# Designing an antibody Fv against MoaD

The target is the molybdopterin synthase subunit MoaD: MTKIHIPTPLRQYTGKQADVQVKGGTVGDALSDLTVKHPDLRRHLYTEEGKLRSFVNVYLNDDDVRYLQKEATAIKDGDSISIVPSIAGGGN

The starting Fv, numbered sequentially along each chain, is: VH: QVQLQQSGPRLVRPSQTLSLTCAISGDSVSSDYSAWSWIRQSPSRGLEWLGRTVYSSRWHDDYAVSVKSRITVNPDTSRNQFTLQLNSVTPEDTALYYCARNGQIGVIPAGYLAYWGQGTLVTVSS VL: QSALTQPASVSGSPGQSITISCTGTSSDIGNLDEVSWYQQHPDKAPKVLLYEVKKRASGVSSRFSGSKSGNTASLTISGLQAEDQADYHCSSIDGKLRIVFGGGTKLTVL

This is the structural model for those sequences.
Amino acid sequence: MTKIHIPTPLRQYTGKQADVQVKGGTVGDALSDLTVKHPDLRRHLYTEEGKLRSFVNVYLNDDDVRYLQKEATAIKDGDSISIVPSIAGGGN
Amino acid sequence: QVQLQQSGPRLVRPSQTLSLTCAISGDSVSSDYSAWSWIRQSPSRGLEWLGRTVYSSRWHDDYAVSVKSRITVNPDTSRNQFTLQLNSVTPEDTALYYCARNGQIGVIPAGYLAYWGQGTLVTVSS
Amino acid sequence: QSALTQPASVSGSPGQSITISCTGTSSDIGNLDEVSWYQQHPDKAPKVLLYEVKKRASGVSSRFSGSKSGNTASLTISGLQAEDQADYHCSSIDGKLRIVFGGGTKLTVL
């Protein structure tokens, strides 16, 4: 199981949970499992075409997945994923 | 609801600093995840995004490569406004300048510019 | 050069449909859904028409529609009207999350 940390503004869509346990072999699988468990999150994370929004930053164990394999980045049990909605991300 | 009102001089001499102000109503410049941008428009370059400032735990700035060495975008929380400073201007900086704020999808900032100021034509000339 | 390529001008007659293209790369258009379109009348600020490729901004007529295929986004205006005569700008996000624009397209309604 992998833990996803939910940023405060999105906790209204996870029943006020700060962390959600998810399954999957990749970051993309983990995010998909999250949105299956909490469907109201999906429109905030993904476009209608199913692509992760550019200003939804995703970190695996403090590493920005844009500099790894993005959604295809492999995960293992005990990993921690953080979702950070910020225009300030990207390249900084 | 959100409205942006621009002010500043319309004529600037070469080598001086261009300074423009964008006053905000209907929002706060320090609202989390709201990005405050400057854009300019000229016949030779069309619309050109210059940079932005955004508050997220602290102030974050991002600037276009073309102006990065000369630009500062400053928030002013006491007056609820933000400014453009562009140093060492040349006639190539003659343009119509706009301020703008990004749109949102719920609480997530979006990449489009939802609100625009009225524009300020700035001429850089002797 | 503009980061995104648009035709310099297009024209159409009242009642017709026209399409304006916006071509970029996989990093700004192909792999992202961040394309937006702005309408700009003379002496006015740009006004957002579409965002996220095909979503209409509040108050925008359904005559305006958007799509993309590969690295090319398209704005289609159906049932052309005289007030549609304006400049149209496409925009997206680059790989560093900076905003980029097309060169603009002047639409003439004949």
């Amino acid at each position: 199981m992998t833990k996803i940390h939910i940023p405060t503004p999105l906790r209204q869509y996870t029943g006020k949970q700060a962390d959600v346990q998810v399954k999957g072999g990749t970051v993309g699988d983990a995010l998909s499992d999250l949105t299956v468990k909490h469907p109201d999150l999906r429109r905030h994370l993904y476009t209608e075409e199913g692509k992760l929004r550019s200003f939804v930053n995703v970190y695996l164990n403090d590493d920005d997945v844009r500099y790894l394999q993005k959604e295809a980045t492999a995960i293992k049990d005990g990993d921690s994923i953080s979702i950070v909605p910020s225009i300030a991300g990207g390249g900084n | 609801q959100v409205q942006l009102q621009q002010s500043g001089p319309r004529l600037v001499r070469p080598s001086q600093t261009l300074s423009l102000t964008c006053a905000i109503s209907g929002d706060s410049v320090s609202s989390d995840y709201s990005a405050w941008s400057w854009i300019r428009q000229s016949p030779s370059r069309g619309l050109e995004w210059l940079g932005r400032t955004v508050y997220s735990s602290r102030w974050h700035d991002d600037y276009a490569v073309s102006v990065k060495s000369r630009i500062t975008v400053n928030p002013d929380t006491s007056r609820n406004q933000f400014t453009l400073q562009l140093n060492s201007v040349t006639p190539e900086d003659t343009a119509l300048y706009y301020c703008a704020r990004n749109g949102q999808i719920g609480v997530i900032p979006a990449g489009y510019l939802a609100y625009w100021g009225q524009g300020t034509l700035v001429t850089v000339s002797s | 050069q503009s980061a995104l390529t648009q035709p310099a001008s297009v024209s159409g007659s009242p009642g017709q449909s026209i399409t304006i293209s916006c071509t970029g790369t996989s990093s700004d258009i192909g792999n992202l859904d961040e394309v937006s379109w702005y309408q700009q009348h003379p002496d006015k600020a740009p006004k957002v028409l579409l965002y996220e490729v095909k979503k209409r901004a509040s108050g925008v007529s359904s005559r305006f529609s958007g799509s993309k295929s590969g690295n090319t986004a398209s704005l289609t205006i159906s049932g052309l009207q005289a007030e549609d005569q304006a400049d149209y700008h496409c925009s997206s996000i680059d790989g560093k999350l900076r905003i980029v624009f097309g060169g603009g397209t002047k639409l003439t309604v004949l």

All structures here are computer models, and their effects on binding are predicted, not measured.

## Mutant 1

What does heavy I108->N + light L32->Y + light E52->D do? I108 rests against target L10, H44, V56 and P85, L32 grazes target K51 and S54, and E52 touches target T47 and pairs with R53.

The modelled interface deteriorates, and no reliable pose emerges. Polar asparagine probably suits that largely hydrophobic patch poorly.

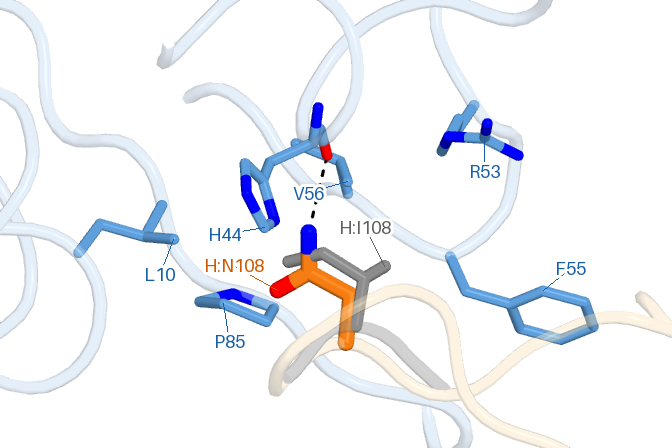
Heavy I108->N, old side chain gray and new orange, with target L10, H44, V56 and P85 in blue. The close-ups each come from a single predicted structure, whose polar contacts are dashed; some don't hold up in repeat predictions, and the text doesn't count them.

## Mutant 2

How does heavy R52->D + heavy V54->A + light L32->F fare? R52 hydrogen-bonds to the target I87 backbone, V54 touches target A88, and L32 is peripheral.

The modelled interface holds about level, so the start remains the running best. D52 and A54 both touch target A88. A new bond from heavy R58 to the target N92 backbone may offset the lost contacts.

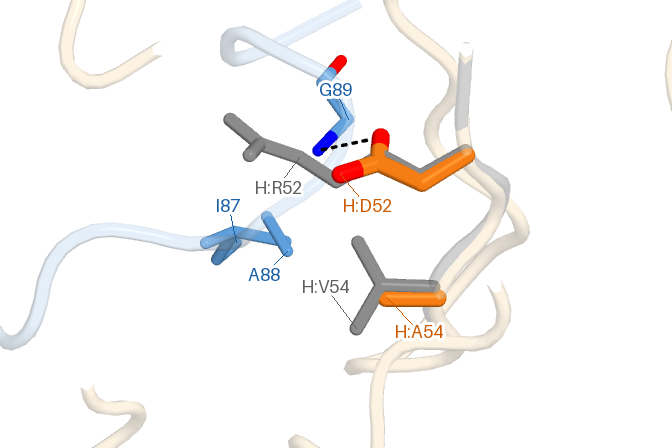
Heavy R52->D + V54->A near target I87 and A88, with the old binder overlaid on the new pose.

## Mutant 3

What follows from light G30->S + D33->E + L97->G? The G30 backbone bonds to target K51, D33 engages target T47, E49 and K51, and L97 covers target S54 and F55.

The modelled interface deteriorates sharply, with no dependable pose. Glycine's inability to cover the aromatic ring may contribute.

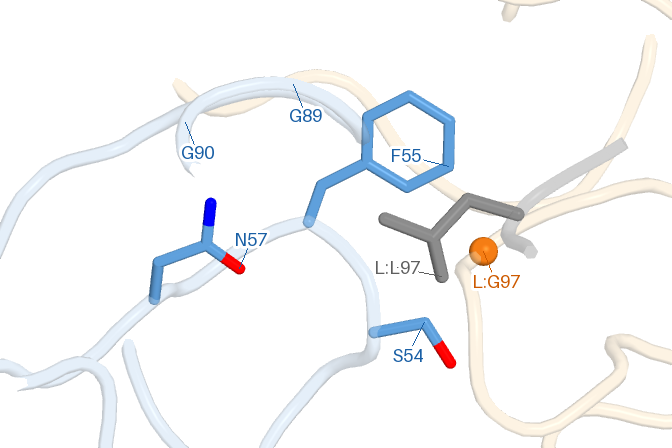
Light L97->G beside target S54 and F55.

## Mutant 4

What about light L32->P + E34->V + L97->V? All three lie by target S54, whose backbone and side chain hydrogen-bond to E34.

Here the modelled interface deteriorates and the pose is uncertain. Valine cannot make glutamate's bonds, and proline may distort the loop.

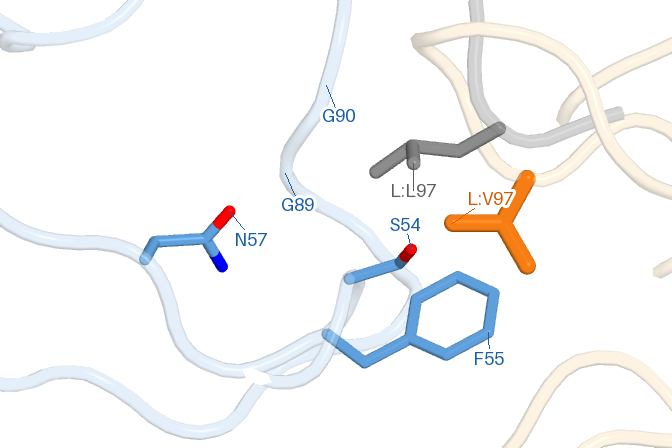
Light L97->V near target S54 and F55, overlaid on the earlier pose.

## Mutant 5

What happens with heavy Q104->G + light L32->H + light K55->R? Q104 has no stable contact, L32 skims target K51 and S54, and K55 lies against target E48, near R53.

The modelled interface improves, making this the running best. Light R55 forms a salt bridge with target E48, perhaps through its longer reach, and light E34 gains contact with target F55. G104 and H32 add no contacts but could influence loop shape.

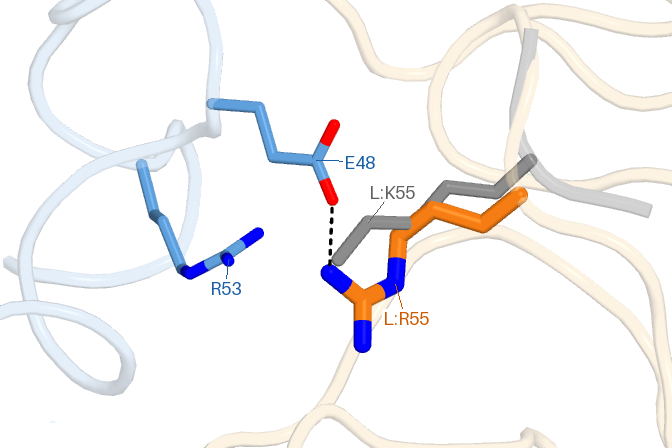
Light K55->R with target E48 and R53.

## Mutant 6

How does heavy R58->E + heavy A110->V + light I93->F compare? R58 has no steady partner, A110 grazes target F55 and I87, and I93 presses on target F55.

The modelled interface deteriorates. V110 reaches target I87, but F93 only brushes target F55, the pose shifts, and heavy I105 leaves target R53. The added bulk may displace the target.

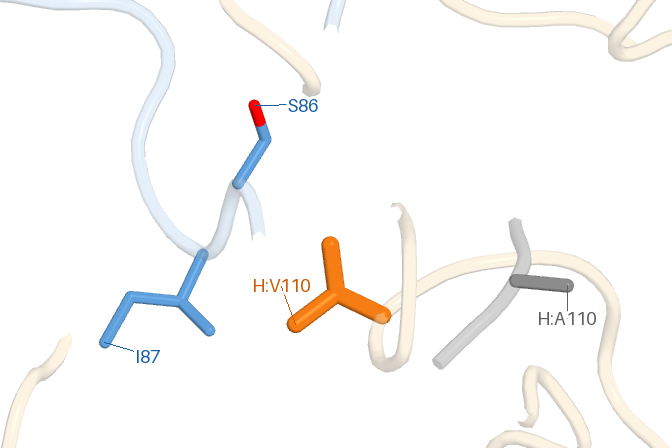
Heavy A110->V near target S86 and I87, with the old binder overlaid on the new pose.

## Mutant 7

What comes of heavy R58->T + light N31->Y + light L97->M? R58 is unengaged, N31 skims target K51, and L97 contacts target F55 and G89.

The result is a deterioration of the modelled interface. The Y31 backbone bonds to target K51 and M97 covers target S54 and F55, while heavy R52 loses its bond to target I87. These mixed changes offer no clear explanation.

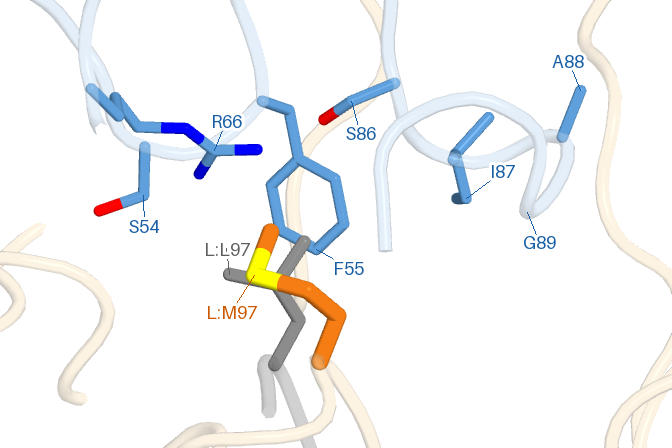
Light L97->M beside target S54, F55 and G89.

## Mutant 8

What is the effect of heavy Y33->I + H60->A + A110->Y? Y33 sits against target P85, H60 against target A88, and A110 just reaches target F55 and I87.

The modelled interface deteriorates badly, leaving no trustworthy pose. Tyrosine may be too large for position 110, and two contacting rings disappear as well.

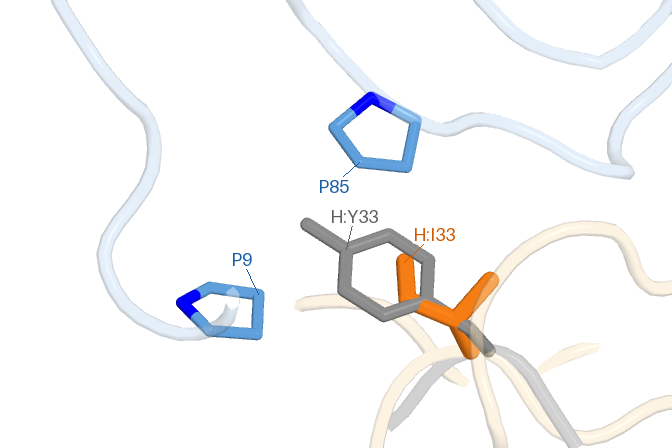
Heavy Y33->I near target P9 and P85, overlaid on the earlier pose.

## Mutant 9

Where does heavy V54->K + heavy I105->W + light K96->S lead? V54 contacts target I87 and A88, I105 leans on target R53, and K96 brushes target G89.

A steep deterioration of the modelled interface follows, and the pose is unresolved. A charge beside nonpolar residues and an oversized tryptophan are both plausible causes.

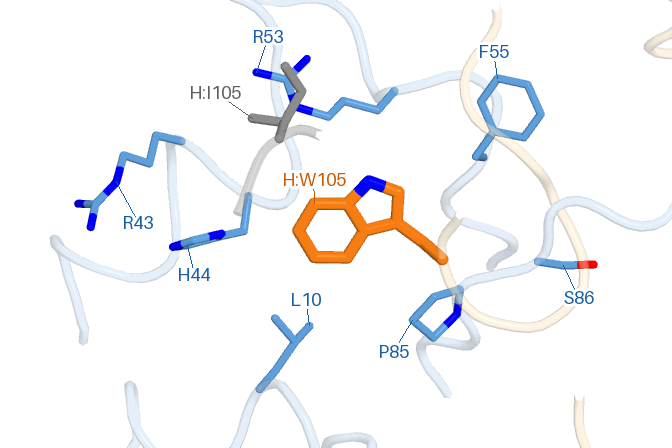
Heavy I105->W near target R43, H44 and R53, overlaid on the earlier pose.

## Mutant 10

What does heavy I108->L + light N31->D + light E34->R bring? I108 occupies the patch around target V56, N31 grazes target K51, and E34 touches target F55.

The modelled interface deteriorates greatly, without a credible pose. Position 34 may not accommodate a long, positive side chain, though leucine's different branching could also matter.

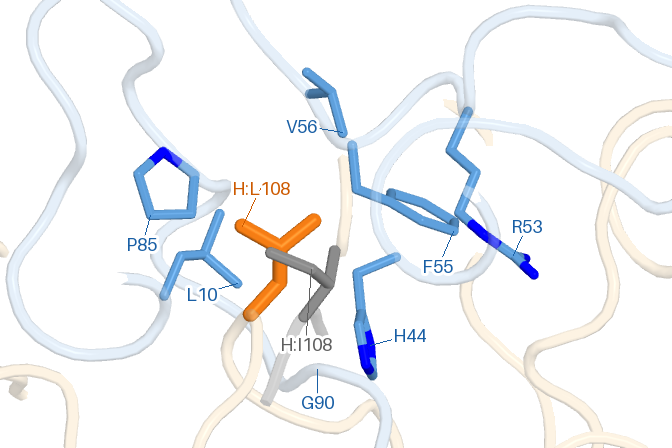
Heavy I108->L among target L10, H44, V56 and P85.

## Mutant 11

How does heavy I105->L + heavy A110->T + light R55->K turn out? I105 contacts target R53, A110 skims target F55 and I87, and R55 pairs with target E48.

With these mutations the modelled interface deteriorates. L105 adds a backbone bond to target H44 and K55 keeps the salt bridge, but T110 only grazes target F55. Packing lost at heavy A35, H60 and I108 may outweigh the gains.

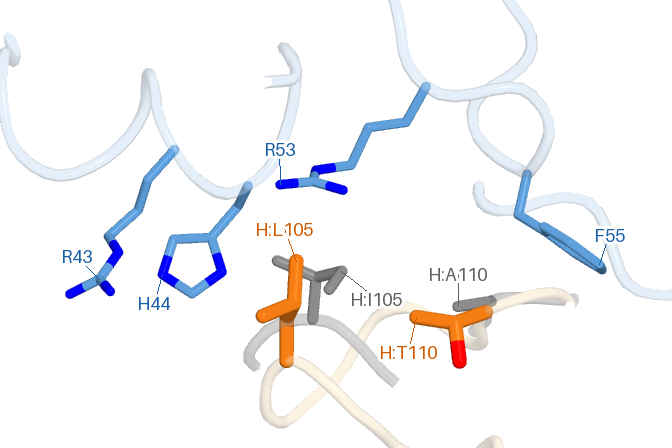
Heavy I105->L + A110->T with target H44, R53 and F55.

## Mutant 12

What happens with heavy A35->I + N102->M + A110->S? A35 and N102 rest on target I87, while A110 lightly touches target F55 and I87.

The modelled interface improves greatly, and this becomes the running best. I35 and M102 both meet target F55, while S110 and the backbones of heavy I108 and P109 hydrogen-bond to target R53. Larger hydrophobic side chains probably enclose the ring better, and serine offers a hydroxyl with little bulk.

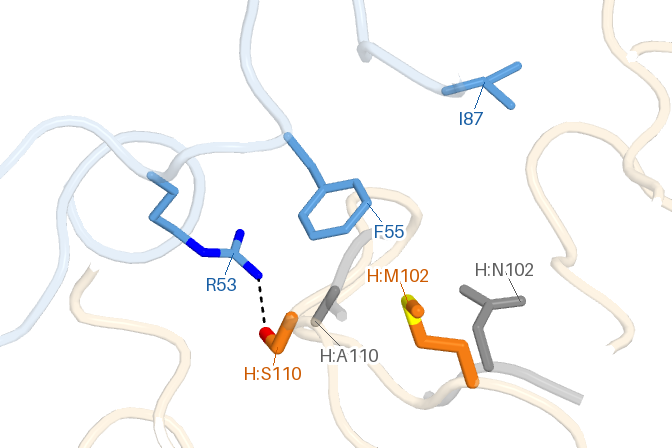
Heavy A110->S + N102->M with target R53, F55 and I87.

## Mutant 13

What about heavy P109->Y + light H32->Y + light K54->H? P109 engages target R53 and F55, H32 now bonds to target S54, and K54 touches target E48 and pairs with E49.

The modelled interface deteriorates severely, and no pose is convincing. Proline may be holding the heavy loop in shape, and histidine is a poor substitute for lysine's charge.

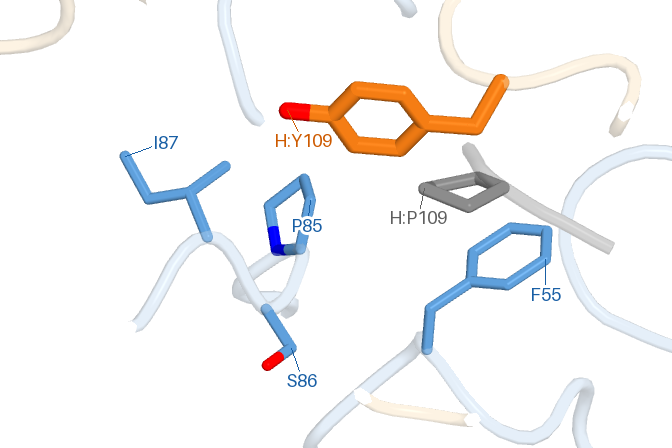
Heavy P109->Y near target F55, P85 and I87.

## Mutant 14

How does heavy V54->A + heavy P109->V + light L97->F fare? V54 touches target I87, P109 meets target R53 and F55, and L97 spans target S54, F55, S86 and G89.

There is a large deterioration in the modelled interface. All three still make contact, but V109 lacks the backbone bond to target R53, and heavy M102 and I105 lose their packing. This again suggests that proline organizes the loop.

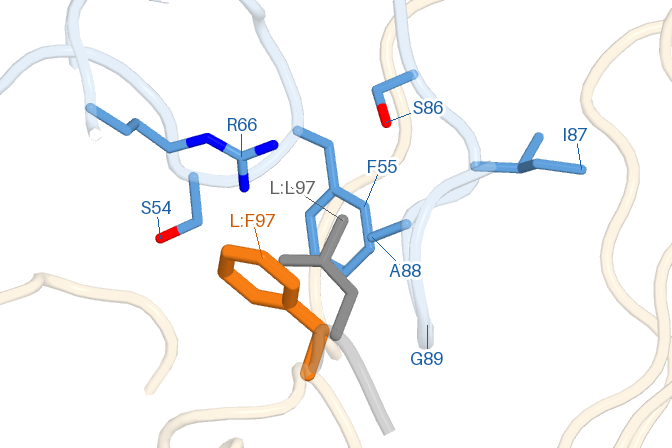
Light L97->F beside target S54, F55 and A88.

## Mutant 15

What do the reversions heavy M102->N + heavy S110->A + light R55->K do? M102 lies on target F55, S110 bonds to target R53, and R55 pairs with target E48.

The modelled interface deteriorates. N102 has no stable contact, K55 loses the salt bridge, and heavy residues 108 to 110 lose their hydrogen bonds to target R53. Heavy I35 apparently cannot sustain the arrangement alone.

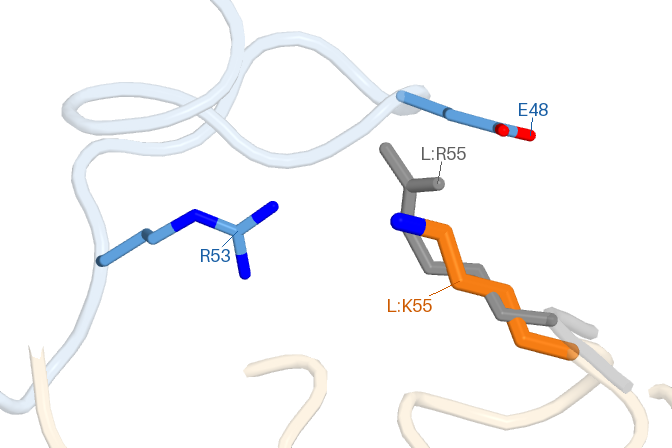
Light R55->K with target E48 and R53.

## Mutant 16

What results from heavy R52->N + heavy H60->V + light D33->H? R52 and H60 hold target I87, while D33 bonds to target T47 and touches K51.

The modelled interface deteriorates markedly. N52 and V60 disengage, and H33 bonds to target E49 instead. The looser hold on target I87 and the missing acid beside target K51 may both contribute.

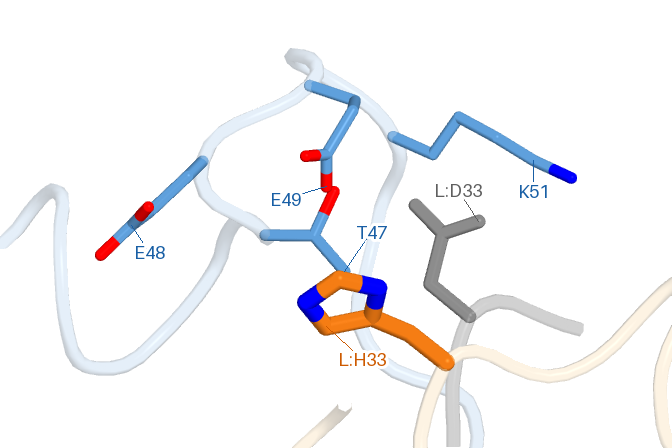
Light D33->H near target T47, E49 and K51.

## What the predictions favor

Mutant 12 is the overall best, with a modelled interface greatly improved over the start. It carries heavy A35->I + N102->M + Q104->G + A110->S and light L32->H + K55->R.

Its sequence is: VH: QVQLQQSGPRLVRPSQTLSLTCAISGDSVSSDYSIWSWIRQSPSRGLEWLGRTVYSSRWHDDYAVSVKSRITVNPDTSRNQFTLQLNSVTPEDTALYYCARMGGIGVIPSGYLAYWGQGTLVTVSS VL: QSALTQPASVSGSPGQSITISCTGTSSDIGNHDEVSWYQQHPDKAPKVLLYEVKRRASGVSSRFSGSKSGNTASLTISGLQAEDQADYHCSSIDGKLRIVFGGGTKLTVL

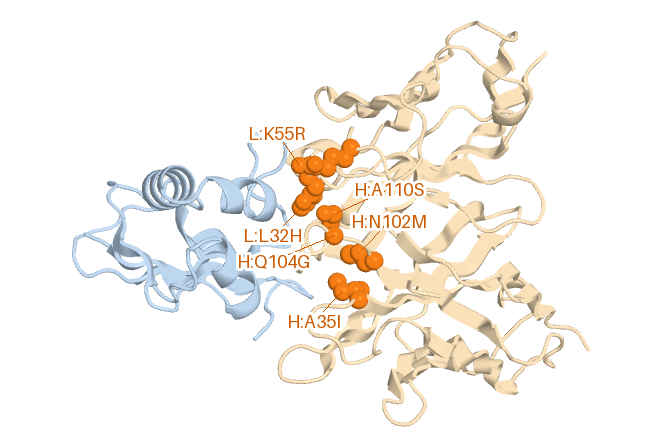
The final complex, with the target pale blue, the binder pale orange and side chains changed from the start as orange spheres.

The predictions favor a hydrophobic enclosure for target F55, built from heavy I35, M102, I108 and P109 with light I93 and L97. Target R53 is best served by a small hydroxyl side chain at heavy 110, the neighboring loop backbone and acidic light E52. Heavy Y33, V54 and H60 cover target I87, and heavy R52 bonds to its backbone.

Along the polar edge, the models favor acids at light 33 and 34 for target T47, K51 and S54, and bases at light 54 and 55 for target E49 and E48.

They disfavor side chains larger than serine at heavy 110, and the replacements tried for heavy H60, I105, I108 and P109 or light D33, E34 and L97. Because the mutations come in groups, each single-position preference remains an inference.